# Reading substitutions in a nanobody designed against ribosomal protein uL24

The target was large ribosomal subunit protein uL24.

Target sequence: MPVTKGDTVRVMRGEDKGKEGKVLRVFTKTGRVTVEGVNIVKRHRKARRAEEQSAIIEMPAPIHHSNVMLLDPKSGAPTRTRRRIDADGTKERISAKSGDAIPRNR

Starting nanobody, numbered sequentially along the chain: DVQLVESGGGLVQAGGSLRLSCAASGFLKDVLIEYWGRQAPGKGREWVSGIYVEDDLPAYASSVKGRFTISRDNAKNTLYLQMNNLKPEDTALYYCAKLVDRGDDYDDYWGQGTQVTVSS

Folding the sequences together gives this model.
């Protein structure tokens, strides 16, 4: 997974595009995450019948990790990342924008 | 077409307990969340509790946390809500739902609901 719990990400697609929040859960089986404050189904959905009501869920719906981006630690802008393997074998996530490592919140 | 059917509602005295069941008529692919909502007369719908299908982790609205327990029996294709220490403000039509991943959007499947009435 390119993102881990506690990372700050921006939603890049969908109805919540542009929202930022912390990753709350990572679902490795499906490659999905939940993001604080991102409630994909909180928005009004088109009713299929006159008697139907829009669904409201106050738990974050899982979103595929390809739909979020990590934030560059220097600028705060969304950034692609690359992996760097340090001399001791430690794997780091490097912001393509600044070259700075993106810290993990374990 | 998959249908969700709730049962287990009824009239109960404050402080009492009920267990709601939601049986699905078939299997839905790509379900992300199964959840319960409720709607009191003359009020909007309120989310009560949900469970992430991948790892069975529950979440609860603050008004019910510690009193309600959501669970699933995947073999029976059934969602449950154990409601303890019921209060008059819990009176509502309770409905179950499943949130399904459709790629760029989500889809919801809902039941018709089961009435819970809590007398003081």
């Amino acid at each position: 997974m390119p993102v881990t719990k506690g990372d700050t990400v921006r939603v890049m697609r969908g109805e919540d595009k542009g929202k930022e929040g912390k990753v709350l859960r990572v679902f490795t089986k499906t490659g999905r995450v939940t993001v604080e404050g991102v409630n994909i189904v909180k928005r009004h959905r088109k009713a299929r019948r006159a008697e139907e009501q829009s669904a409201i869920i106050e738990m974050p719906a899982p979103i595929h990790h390809s739909n979020v981006m990590l934030l560059d630690p220097k600028s705060g802008a969304p950034t692609r990342t690359r992996r760097r393997i340090d001399a001791d074998g430690t794997k780091e996530r490097i912001s393509a924008k600044s070259g700075d490592a993106i810290p993990r919140n374990r | 077409d998959v249908q969700l059917v709730e049962s287990g509602g009824g009239l109960v005295q404050a402080g009492g307990s009920l267990r709601l069941s939601c049986a699905a008529s078939g299997f839905l692919k790509d379900v992300l969340i199964e959840y319960w909502g409720r709607q009191a007369p003359g009020k909007g719908r309120e989310w009560v509790s949900g469970i992430y299908v991948e790892d069975d982790l529950p979440a609860y609205a603050s008004s019910v946390k510690g009193r309600f327990t959501i669970s699933r029996d995947n073999a029976k294709n059934t969602l449950y809500l154990q409601m303890n220490n019921l209060k008059p403000e819990d009176t509502a039509l309770y409905y179950c739902a499943k949130l399904v991943d459709r790629g760029d959007d989500y889809d919801d499947y809902w039941g018709q609901g089961t009435q819970v009435t809590v007398s003081s």

All structures and binding outcomes here came from computational prediction, and none was measured.

## Round 1: Y52E/Y106F

Binder Tyr52, in CDR2, lay against target Phe27, Thr34, Met59 and Pro62 and hydrogen-bonded to the Pro60 backbone. Binder Tyr106, in CDR3, touched target Ile40 and Ala61 and bonded to the Pro62 backbone.

Y52E/Y106F was predicted to strongly disfavor binding, so the starting design remained the reference. The variant had no reliable pose. Glutamate probably suited the largely nonpolar patch poorly, and phenylalanine lacks tyrosine's hydroxyl, so either substitution could have contributed.

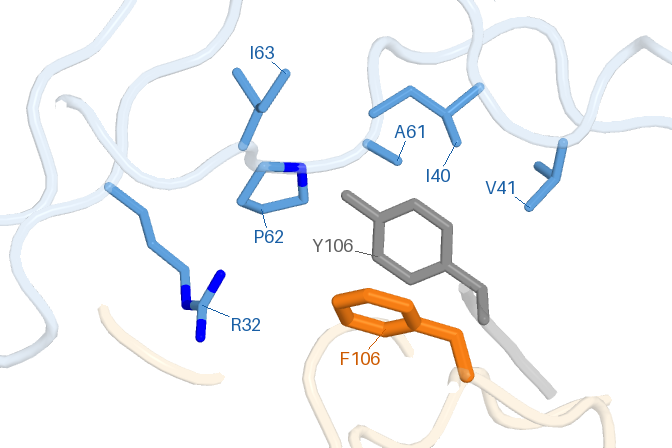
Y106F overlaid on the reference pose, with the old side chain gray, the new one orange, and target residues including Ile40, Ala61 and Pro62 blue. In every panel, a dashed line is a polar contact in that particular model; a bond that most other predictions lack is treated as absent in the text.

## Round 2: Y35F/D101R

Binder Tyr35, in CDR1, rested on target Ile57, while Asp101, in CDR3, formed a salt bridge with target Arg32.

The Y35F/D101R variant showed reduced predicted binding and was dropped. It could not be placed with confidence. Repulsion between two arginines was a plausible cause, although the lost hydroxyl may also have mattered.

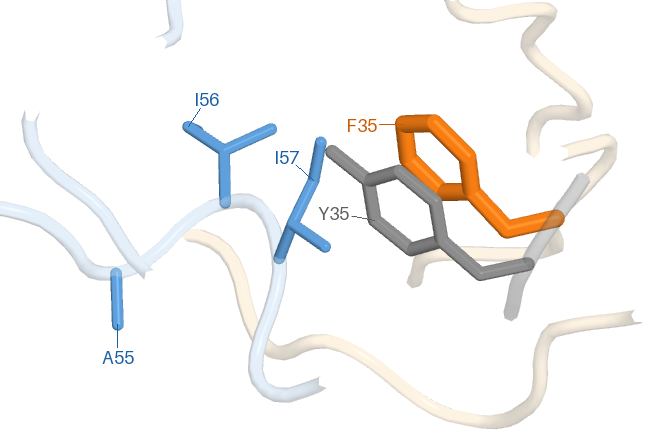
Y35F beside target Ala55, Ile56 and Ile57.

## Round 3: L28I/Y52E

Binder Leu28, in CDR1, had no steady target contact, whereas Tyr52 occupied the patch around target Phe27 and Met59.

For predicted binding, L28I/Y52E was very harmful, and the reference stood. No dependable pose emerged. Since L28I was a conservative change outside the contact surface, losing the tyrosine seemed the likelier cause.

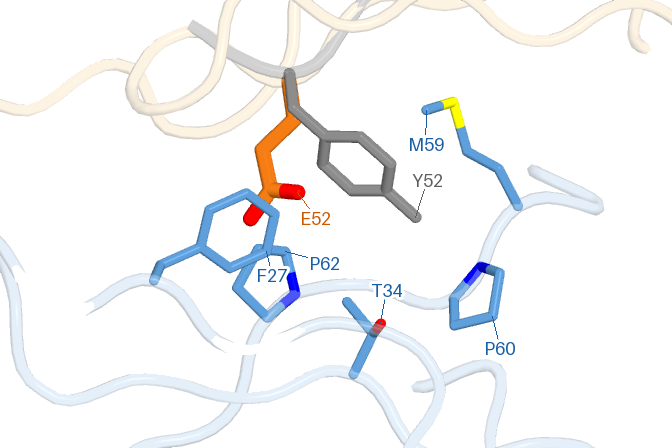
Y52E overlaid on the reference pose, near target Phe27, Thr34, Met59 and Pro62.

## Round 4: Y52E/D107G

The same replacement of binder Tyr52 came with a glycine for CDR3 Asp107, which had formed a salt bridge with target Arg48.

Carrying Y52E/D107G, the binder was predicted to be severely impaired relative to the reference, and both substitutions were discarded. Its placement was again uncertain. Similar losses with three different partners pointed toward Y52E.

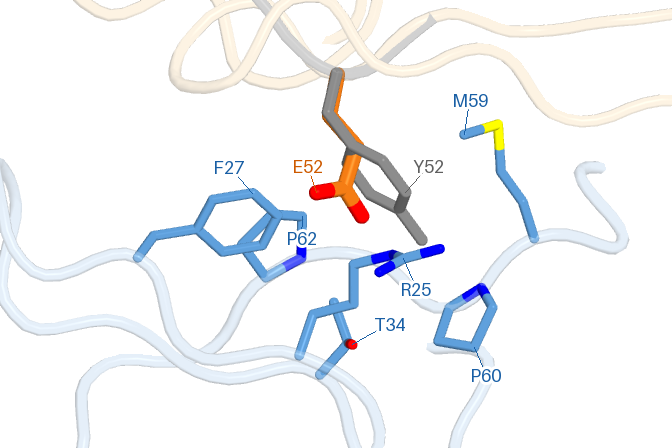
Y52E on the reference pose, with target Arg25, Phe27, Met59 and Pro60.

## Round 5: D56G/L57F

In the binder's CDR2, Asp56 made no lasting contact and Leu57 leaned on target Arg25.

D56G/L57F favored binding in the prediction, and this variant became the reference. Gly56 still had no steady partner, Phe57 kept the contact with target Arg25, and binder Tyr52 now reached that arginine too. An aromatic ring can lie against arginine's flat guanidinium group, and glycine may have let the loop settle, but their effects could not be separated.

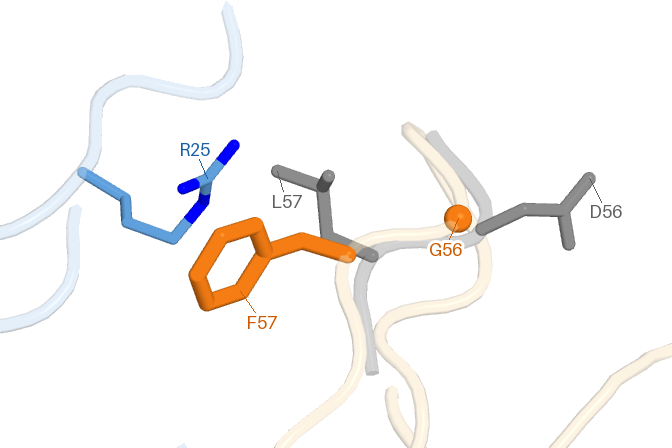
D56G/L57F beside target Arg25.

## Round 6: F57L/D105G

Binder Phe57, lying on target Arg25, went back to leucine. CDR3 Asp105, which lacked a stable contact, became glycine.

The F57L/D105G variant showed essentially unchanged predicted binding and was not adopted. The pose shifted, with Leu57 still on target Arg25. Binder Asp108 gained a salt bridge to target Lys42, while binder Tyr52 and Trp110 lost target Arg25 and Ala55, respectively. Gains and losses may have cancelled.

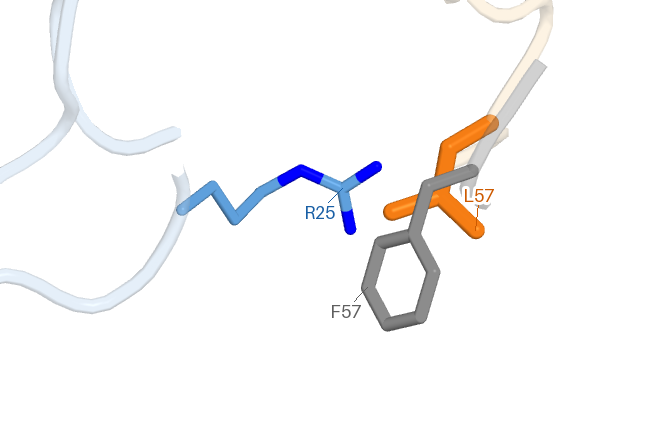
F57L beside target Arg25.

## Round 7: Y52W/D107Y

Binder Tyr52 touched target Arg25 as well as its original patch. Binder Asp107 by now only grazed target His44.

Y52W/D107Y was very harmful to computed binding, so the reference was kept. No convincing complex was found. Tryptophan may have been too bulky or unable to reproduce the bond to target Pro60, though the new tyrosine at 107 could also have interfered.

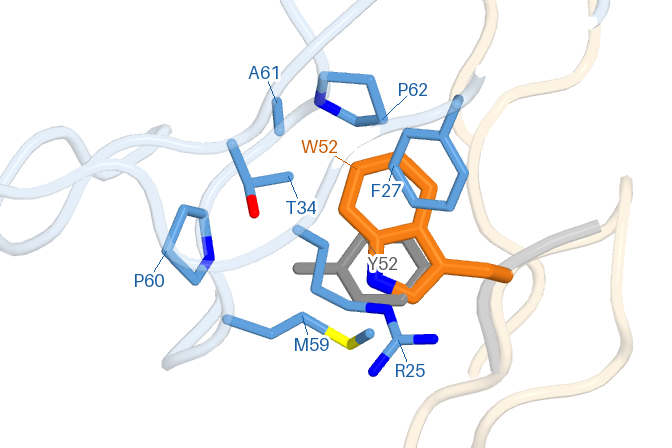
Y52W overlaid on the reference pose, among target Arg25, Phe27, Met59 and Pro60.

## Round 8: Y52E/F57L

This pair replaced both of the binder's aromatic rings that touched target Arg25.

With Y52E/F57L, the binder was expected to bind far more weakly than the reference, which stayed in place. Its pose was unresolved. Leucine at 57 had been compatible with binding in earlier models, so suspicion again fell on Glu52.

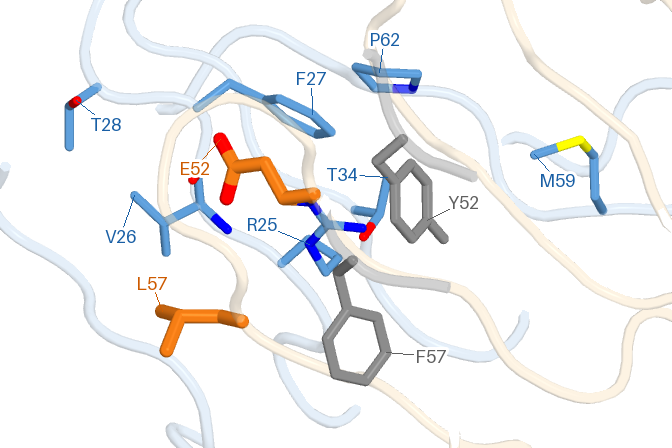
Y52E/F57L with target Arg25, Phe27, Thr34 and Met59.

## Round 9: F57Y/D105G

Binder Phe57 gained a hydroxyl next to target Arg25, and binder Asp105, without a steady partner, again became glycine.

F57Y/D105G was predicted to favor binding and gave the new reference. Tyr57 stayed on target Arg25 and Gly105 made no lasting contact. Binder Ile33 picked up target Ile40, and binder Asp108 formed a salt bridge with target Lys42, while binder Trp110 lost target Ala55.

This variant differed from that of round 6 only at position 57, so tyrosine appeared preferable to leucine there. The Lys42 bridge arose in both, suggesting that Gly105 helped CDR3 position Asp108.

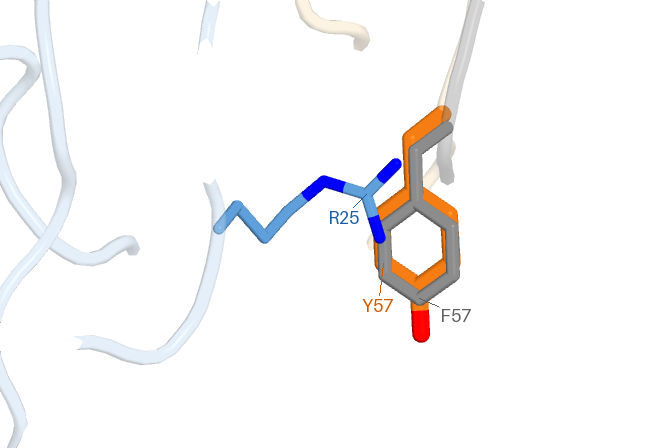
F57Y beside target Arg25.

## Round 10: Y52R/Y57L

Binder Tyr52 and Tyr57 shared target Arg25, with Tyr52 also covering the patch around target Phe27.

For modelled binding, Y52R/Y57L was highly damaging, and neither substitution was kept. There was no trustworthy pose to inspect. Arginine at 52 would have brought a charge onto nonpolar surface and close to target Arg25, both probably unfavorable.

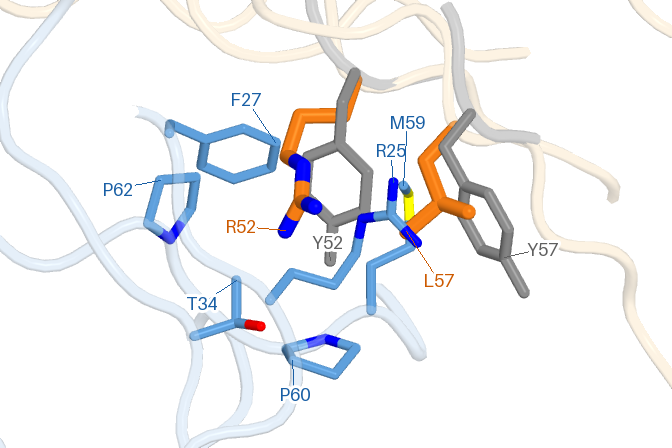
Y52R/Y57L overlaid on the reference pose, near target Arg25, Phe27 and Met59.

## Round 11: Y52E/Y57I

The same two binder tyrosines on target Arg25 became glutamate and isoleucine.

Carrying Y52E/Y57I, the binder fell far below the reference in predicted binding and was set aside. It had no well-defined placement. Any attraction between glutamate and target Arg25 apparently could not make up for losing the rings.

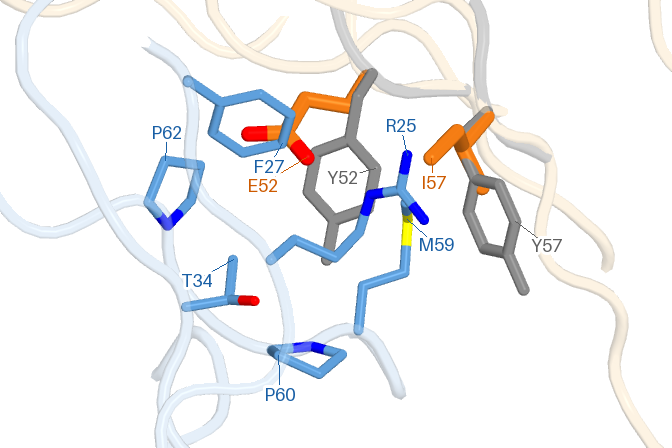
Y52E/Y57I on the reference pose, with target Arg25, Phe27, Thr34 and Pro62.

## Round 12: G50W/Y52I

Binder Gly50, in CDR2, only brushed target Met59, which binder Tyr52 also contacted.

G50W/Y52I strongly disfavored binding in the model, leaving the reference unchanged. The complex could not be reliably predicted. Isoleucine is nonpolar but offers neither a ring nor a hydroxyl, and tryptophan may have crowded target Met59.

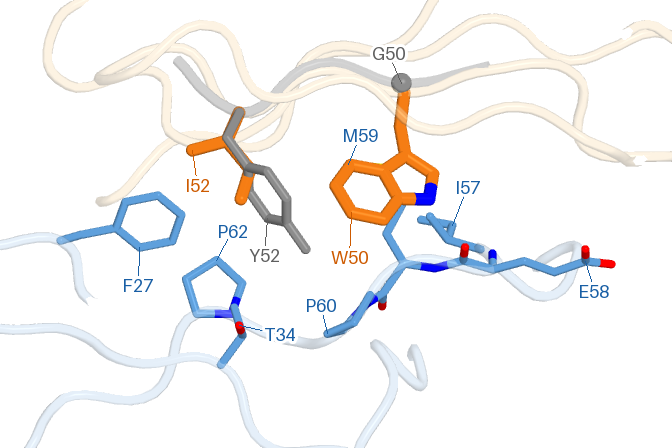
G50W/Y52I overlaid on the reference pose, near target Phe27, Ile57, Met59 and Pro62.

## Round 13: I33L/E54Y

Binder Ile33, in CDR1, touched target Ile40, Met59 and Pro62. Binder Glu54, in CDR2, lay against target Phe27 and Lys29, hydrogen-bonding to the backbone of Thr28, Lys29 and Thr30 and to the Thr30 side chain.

The I33L/E54Y variant showed greatly reduced predicted binding and was rejected. No clear pose resulted. Tyrosine probably could not replace a carboxylate accepting several hydrogen bonds, although leucine's different branching might have added to the loss.

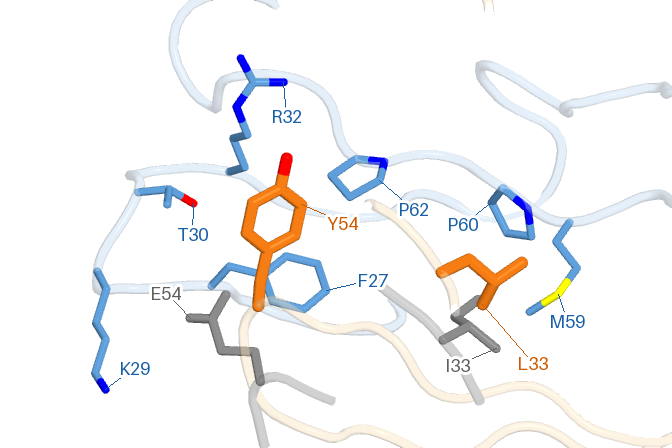
I33L/E54Y with target Phe27, Lys29, Thr30, Met59 and Pro62.

## Round 14: E34M/D107T

Neither binder Glu34, in CDR1, nor binder Asp107 held a steady target contact in the reference.

For predicted binding, E34M/D107T was beneficial, and it was carried forward. Neither new side chain engaged the target consistently, but binder Leu99 gained packing against target Lys42, as did binder Tyr106 against target Pro62. Direct contacts at the substituted sites did not explain the gain, which may have come from a subtle adjustment of CDR3.

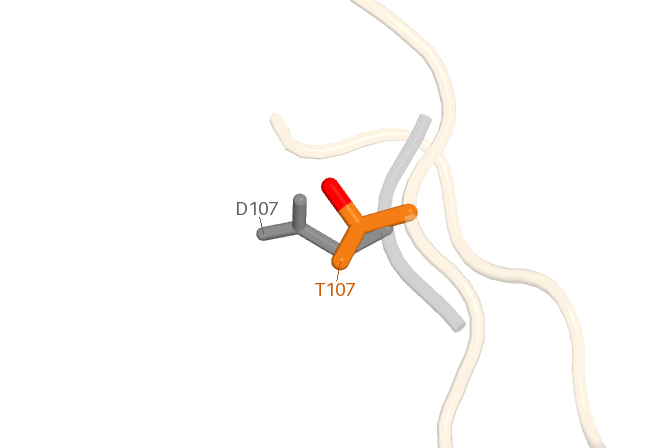
D107T, with no target residue close enough to be drawn.

## Round 15: D55G/D108T

Binder Asp55, in CDR2, formed a salt bridge with target Arg25 and touched Phe27. Binder Asp108, in CDR3, paired with target Lys42.

With D55G/D108T, computed binding was severely impaired, and the reference was retained. The variant lacked a credible pose. Removing both salt bridges was the likely cause, with each one's share unknown.

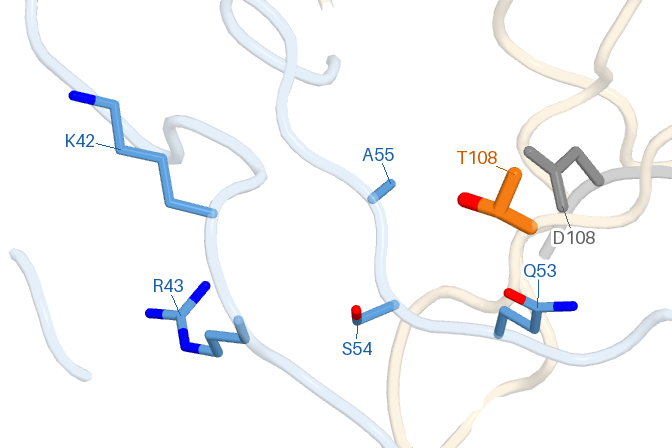
D108T near target Lys42, Arg43, Gln53 and Ala55.

## Round 16: D55Y/G105M

Binder Asp55, the partner of target Arg25, became tyrosine, and binder Gly105, which had no stable contact, became methionine.

D55Y/G105M was predicted to strongly disfavor binding and was not kept. Its placement was uncertain. A second large loss involving Asp55 suggested that its charge mattered, though methionine could also have restricted CDR3.

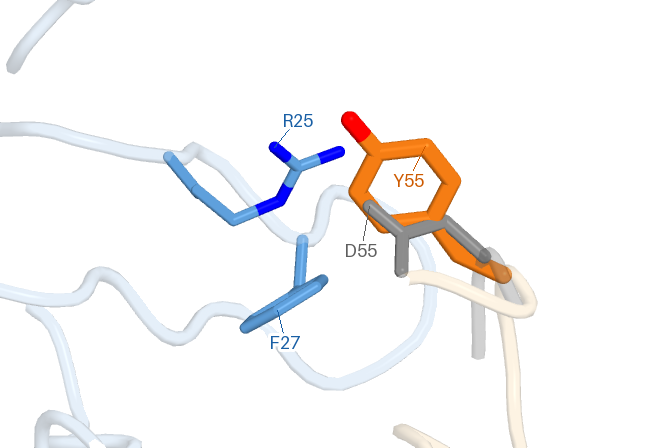
D55Y overlaid on the reference pose, beside target Arg25 and Phe27.

## What the predictions favor against uL24

The best design came from round 14 and carried E34M/D56G/L57Y/D105G/D107T. Its predicted binding was far better than that of the start, with a confidently modelled interface.

Final sequence: DVQLVESGGGLVQAGGSLRLSCAASGFLKDVLIMYWGRQAPGKGREWVSGIYVEDGYPAYASSVKGRFTISRDNAKNTLYLQMNNLKPEDTALYYCAKLVDRGDGYTDYWGQGTQVTVSS

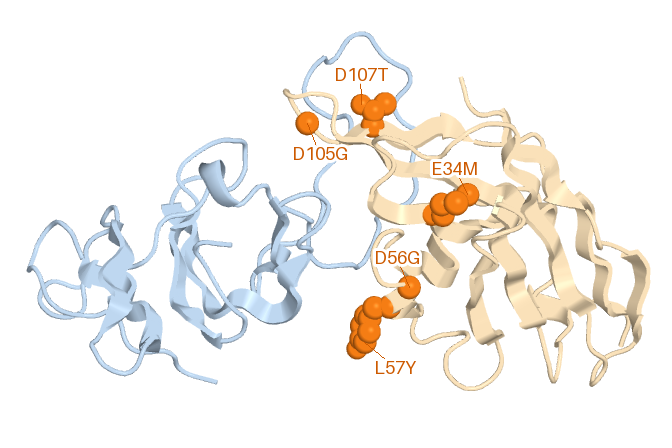
The final complex, with the target pale blue, the binder pale orange and side chains that differ from the start as orange spheres.

Substitutions always came in pairs, so most single-residue preferences are inferences. The predictions favor a nonpolar core, with binder Tyr52 on target Phe27, Met59 and Pro62 and bonded to the Pro60 backbone. Binder Leu32, Ile33, Tyr35, Trp47, Leu99 and Tyr106 extend that core across target Ile40, Ile57, Met59 and Pro62.

Around it, they favor acidic binder residues with specific target partners: Glu54 for the Thr28 to Thr30 loop, Asp55 for Arg25, Asp101 for Arg32 and Asp108 for Lys42. They also favor tyrosine at binder position 57, against target Arg25. Acids without steady partners appeared dispensable, as each accepted pair made at least one of them neutral.

The changes to avoid, on these predictions, are removing or reversing the paired charges and replacing Tyr52. Every variant with glutamate, arginine, isoleucine or tryptophan at that position was predicted to bind far worse.